A tryptophan, lying on a strand near an arginine, marks this site on the target, a papain-like cysteine peptidase from an unclassified Devosia. The binder is a nanobody. All structures and binding effects here come from modeling, and none has been tested by experiment.

Target, possibly a single domain: MQRVRAAISLGPNCRGKYHLHRVFADASPSGVFDWQVTPVEAIHCYLRQDFAGLFERADLVVRAGVVWNARYGTSHQHEFPRDLSPGQLDACYPAARARHEHLCRKTRALLGGRGPLLLVFSRPVAGEVVAELRAAVSRYNPRLAFHLVAEPAAGAVGDWTGNAEVWDELLTPFDITLLEGLAAAWRKRRRDRRRAAGRAPMPPHALP

Starting nanobody: EVQLVESGGGLVQAGGSLRLSCVASGISSSIDNAAWYRQPPGNERDWVATILGDITLYADSVKGRFTVSRDNAKNTLYLQMNSLEPEDTATYYCWDFGNEIWGQGTLVTVSS

Numbering runs sequentially along each chain, with no antibody scheme. The nanobody meets the target with its framework and its variable loops, CDR1 to CDR3. Each step alters the best design so far, called the template, and is compared with it.

## Step 1: position 98

The substitution is G to L at position 98, in CDR3, where glycine makes no steady target contact. Checked computationally, it looks like a wash. Leucine finds no lasting partner either, which probably explains the lack of effect. The template stays.

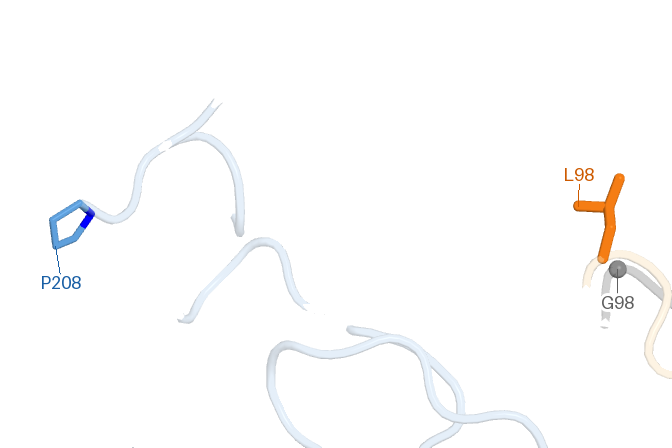
G to L at position 98 near target P208, with the old side chain gray, the new one orange and the target blue. Here and below, any dashes link polar atoms that lie close in one sampled model; the text counts only contacts that most of the models share.

## Step 2: position 52

This step puts L to E at position 52, in CDR2, where leucine rests against target W68. With glutamate present, the binder's hold is predicted to loosen sharply. No reliable binding arrangement emerges, perhaps because a charged group is costly to bury beside an aromatic ring. The substitution is dropped.

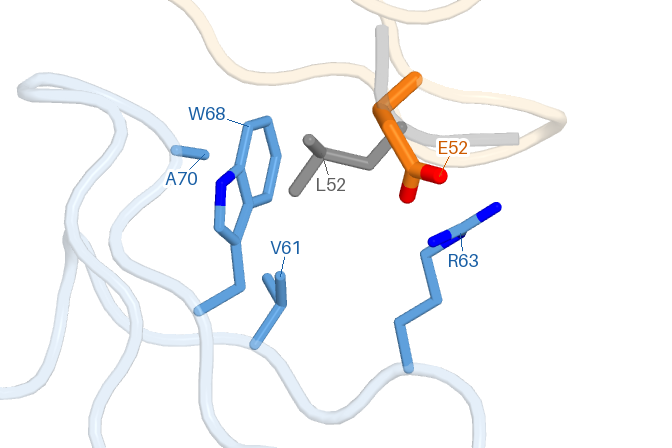
L to E at position 52, with target V61, R63, W68 and A70.

## Step 3: position 52

The same leucine beside target W68 changes again, L to S at position 52. Were the binder to take this on, the expected result would be little change. Serine still touches W68 and hydrogen-bonds to target R63, while binder T50 and F97 also reach W68. These gains may offset the loss of binder D32's salt bridge to R63. The template keeps leucine.

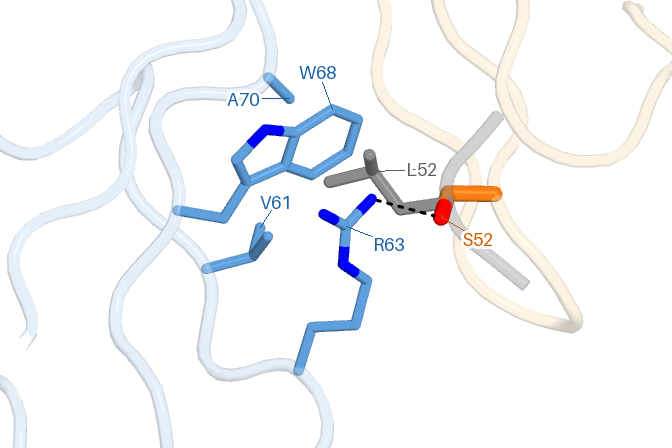
L to S at position 52, with target V61, R63, W68 and A70.

## Step 4: position 98

Next is G to N at position 98, replacing the glycine that has no steady partner. In modeling, this looks neutral. Asparagine, like leucine, fails to engage the target, so its polar amide apparently adds nothing. Glycine stays.

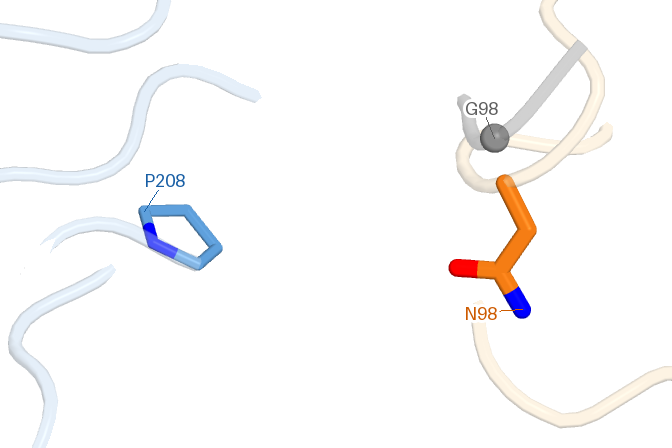
G to N at position 98, near target P208.

## Step 5: position 57

The substitution is L to K at position 57, in CDR2, where leucine lies against target D59, V61 and A70. Provided lysine is present, the hold is predicted to tighten. Lysine keeps the V61 and A70 contacts and hydrogen-bonds to the backbone of target A58. Its long stem likely stands in for leucine while its tip adds a polar anchor. This becomes the template.

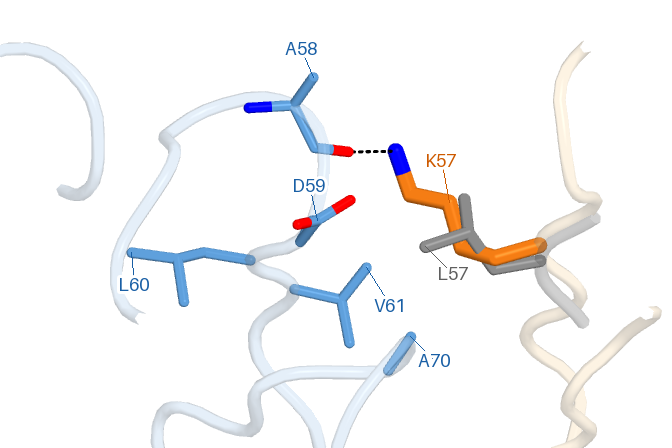
L to K at position 57, with target A58, D59, V61 and A70.

## Step 6: positions 52 and 53

This step pairs L to F at position 52 with G to A at position 53. Leucine now touches target W68 and A70, and glycine grazes target R63. Were the binder to adopt both, a large loss of binding would be expected. Phenylalanine adds contact with target V61 and alanine still only grazes R63, so the contacts do not explain the loss. Neither is kept.

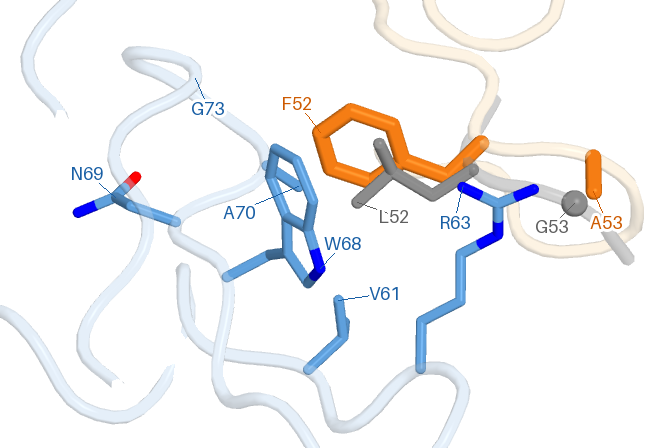
L to F at position 52 and G to A at position 53, with target V61, R63, W68 and A70.

## Step 7: positions 53 and 97

G to L at position 53 comes with F to L at position 97, in CDR3. The glycine skims target R63, and the phenylalanine sits against target G73. Checked computationally, the pair looks like a downgrade. L97 keeps the G73 contact, while L53 presses on R63 and binder D32 loses its salt bridge there. Crowding at R63 is a possible cause, though this step cannot separate the substitutions. Both are dropped.

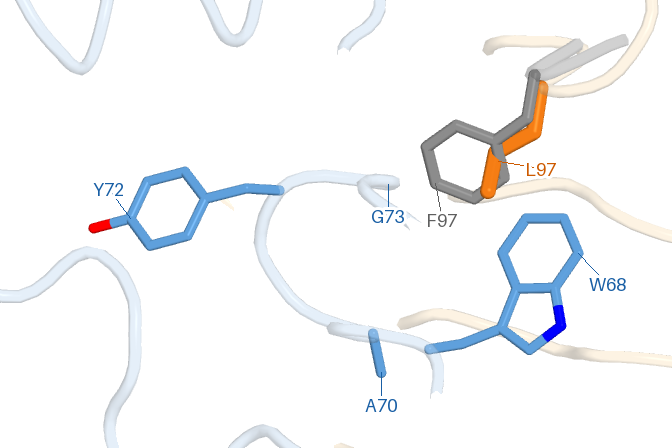
F to L at position 97, with target W68, A70, Y72 and G73.

## Step 8: position 50

The substitution is T to I at position 50, in CDR2, where threonine touches target A70 and hydrogen-bonds to its backbone. With isoleucine present, the hold is predicted to loosen greatly. The model gives no dependable placement for the binder. Isoleucine probably fails by putting extra hydrocarbon where the backbone needs a polar partner. Threonine stays.

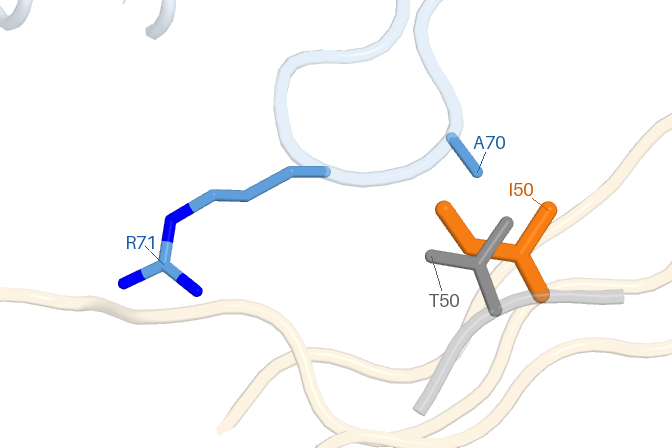
T to I at position 50, with target A70 and R71.

## Step 9: position 52

This step makes L to I at position 52, where leucine contacts target W68 and A70. Were the binder to take it on, predicted binding would stay about level. Isoleucine keeps both contacts and reaches target R63, and its similar size and nonpolar character likely make it interchangeable. The template is unchanged.

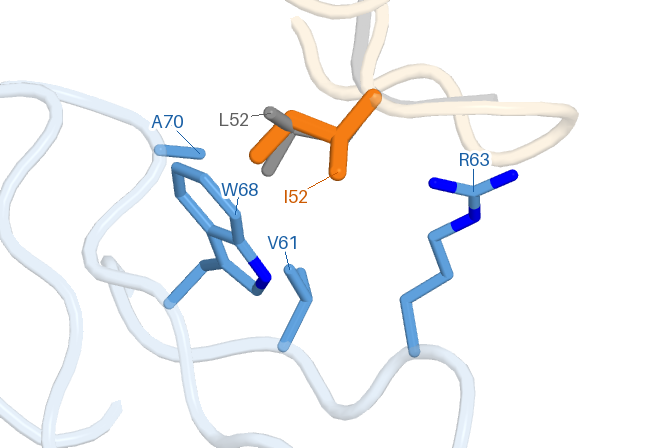
L to I at position 52, with target R63, W68 and A70.

## Step 10: position 50

T to A at position 50 replaces the threonine that hydrogen-bonds to target A70. In modeling, this looks like a downgrade. Alanine still touches A70 but cannot make that bond, and it is dropped. Since both a smaller and a larger nonpolar residue do worse, the hydroxyl appears to matter.

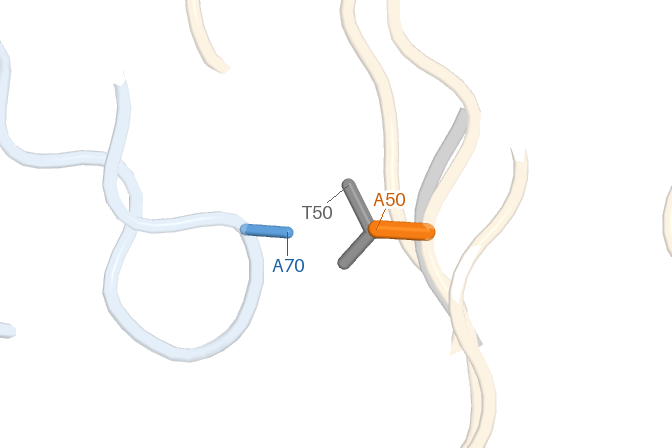
T to A at position 50, with target A70.

## Step 11: position 97

F to L at position 97 now comes alone, replacing the ring against target G73. Provided leucine is present, the hold is expected to stay much the same. Leucine touches target G73 and W68, and binder W95 also reaches G73, so a ring seems unnecessary. This points to L53 as the likely liability in step 7. The template keeps phenylalanine.

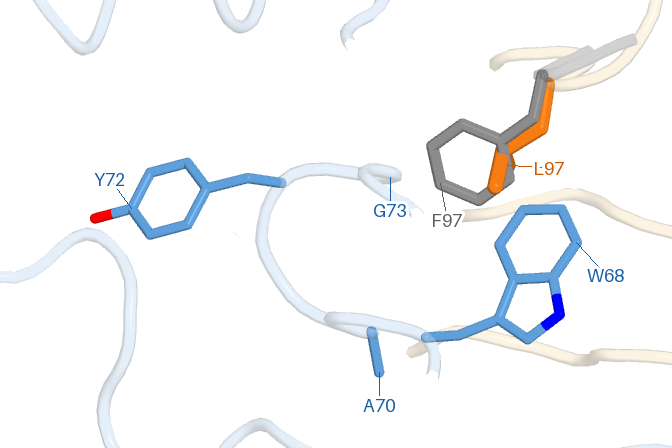
F to L at position 97, with target W68, A70, Y72 and G73.

## Step 12: positions 52 and 53

L to F at position 52 is joined by G to L at position 53. The old leucine meets target W68 and A70, and the glycine brushes target R63. Were the binder to carry both, the predicted result would be a loss of binding. F52 additionally reaches target G73, and L53 lies on R63 and W68. The binder shifts, perhaps to accommodate the bulk, losing its D32 salt bridge and the hydrogen bond from its Y37 to target R71, although its T50 now bonds to R71. Neither substitution is kept.

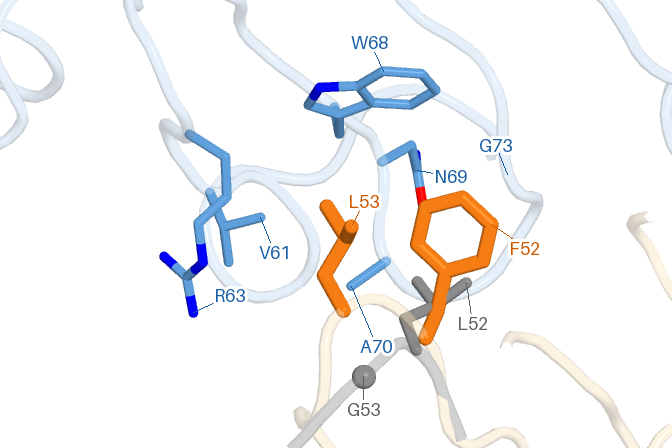
L to F at position 52 and G to L at position 53, with the old binder overlaid on the new pose and target R63, W68, A70 and G73.

## Step 13: positions 98 and 100

This step combines G to I at position 98 with E to D at position 100, both in CDR3. Glycine has no steady partner, while glutamate touches target P39, hydrogen-bonds to the V40 backbone and forms a salt bridge with R123. Checked computationally, the pair looks like an upgrade.

Isoleucine reaches target W68. Aspartate keeps glutamate's interactions and also nestles against V40 and R123. Elsewhere, binder E44 meets target R48 and binder W95 meets target Y72 and G73, while binder I55 leaves R63. A closer CDR3 fit is plausible, but neither substitution can be credited alone. Both enter the template.

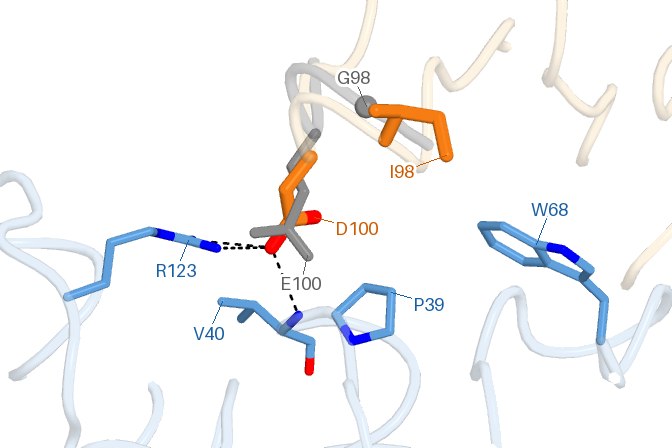
G to I at position 98 and E to D at position 100, with target P39, V40, W68 and R123.

## Step 14: position 33

The substitution is N to V at position 33, in CDR1, where asparagine only just reaches target R63. With valine present, the hold is predicted to tighten. Valine fits against target R63 and W68, and binder L52 gains target V61, though binder W95 and D100 give up some packing. A compact nonpolar group likely suits the arginine's stem and the tryptophan ring. This is the new template.

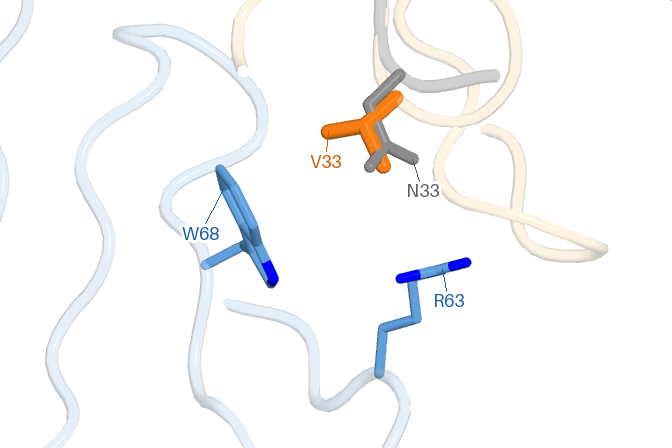
N to V at position 33, with target R63 and W68.

## Step 15: position 53

G to R at position 53 replaces the glycine at the edge of target R63. Were the binder to adopt it, weaker binding would be expected. The new arginine brings positive charge close to R63, and binder L52 loses target A70. Repulsion may contribute, but uncharged leucine also appears unfavorable here, so bulk may matter too. Glycine stays.

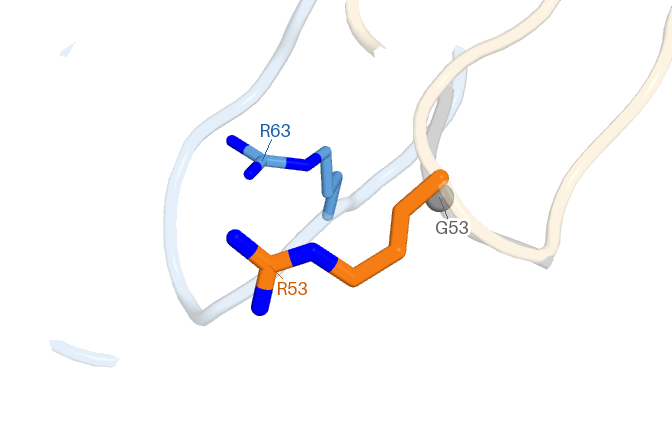
G to R at position 53, with target R63.

## Step 16: positions 98 and 100

I to D at position 98 accompanies D to G at position 100. Isoleucine touches target W68, and aspartate engages target P39, V40 and R123. In modeling, this looks like a major downgrade. Neither new residue holds a steady contact, and binder W47 loses a hydrogen bond to target A70. Removing nonpolar packing and a salt bridge together probably explains the drop. Both substitutions are discarded.

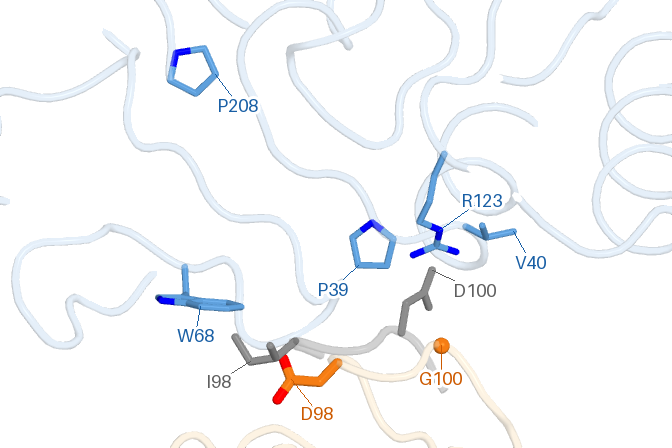
I to D at position 98 and D to G at position 100, with target P39, V40, W68 and R123.

## Step 17: positions 32 and 100

This step pairs D to Y at position 32, in CDR1, with D to E at position 100. The aspartates form salt bridges with target R63 and R123, respectively. With both substitutions present, the hold is predicted to loosen markedly. Tyrosine touches and hydrogen-bonds to R63 but lacks a charge. Glutamate keeps the R123 bridge, yet binder I98 loses target W68 and binder W95 loses target Y72. Either substitution could be responsible, and neither is kept.

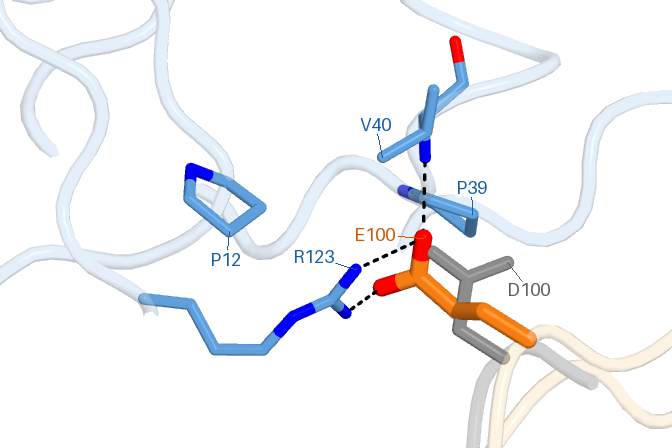
D to E at position 100, with target P39, V40 and R123.

## Step 18: positions 31 and 100

I to L at position 31, in CDR1, comes with D to S at position 100. Isoleucine has no steady target contact, while aspartate engages target P39, V40 and R123. Were the binder to take on both, predicted binding would fall steeply. L31 also stays clear of the target, and serine merely skims aspartate's partners. The lost salt bridge and backbone hydrogen bond are the likelier cause, though not an isolated one. The template stays.

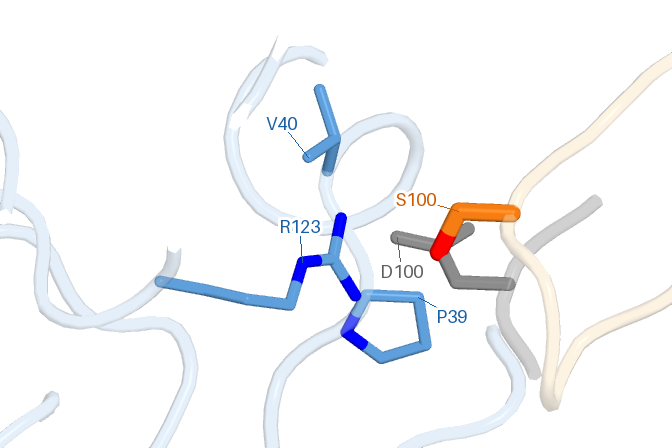
D to S at position 100, with target P39, V40 and R123.

## What the predictions favor

The best design is the template from step 14, carrying V33, K57, I98 and D100. It is predicted to bind far better than the start, with a confidently modeled interface.

Final nanobody: EVQLVESGGGLVQAGGSLRLSCVASGISSSIDVAAWYRQPPGNERDWVATILGDITKYADSVKGRFTVSRDNAKNTLYLQMNSLEPEDTATYYCWDFINDIWGQGTLVTVSS

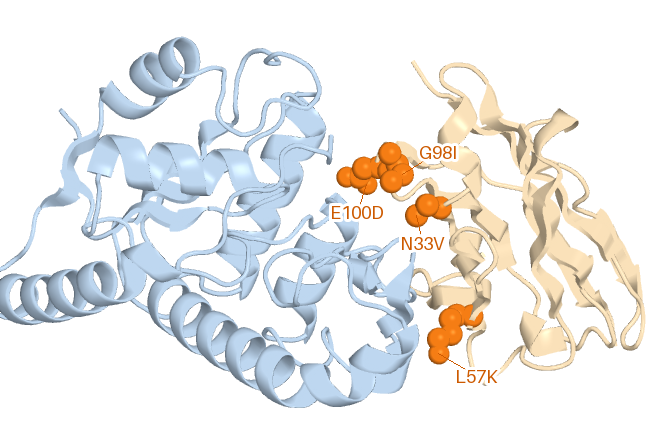
The final complex, with the target pale blue, the binder pale orange and side chains that differ from the start as orange spheres.

Around target W68, the predictions favor modest nonpolar side chains, as at binder V33, L52 and I98. Position 52 also tolerates isoleucine or serine, and position 97 accepts phenylalanine or leucine. Exposed target backbone favors polar partners: binder T50 for A70 and K57 for A58. Framework Y37 and W47 bond to target R71 and A70, while binder W95 and W102 rest on target E41, though none of these is varied.

The target's arginines pair with acids, R123 with binder D100, R63 with D32 and R48 with E44. The evidence is best for position 100, though it comes from paired substitutions, and D32's bridge can be lost without predicted cost when other contacts form. The models argue against removing the acid at 100 or the hydroxyl at 50, placing glutamate at 52, and replacing G53 with a bulky or positive residue, alone or beside phenylalanine at 52.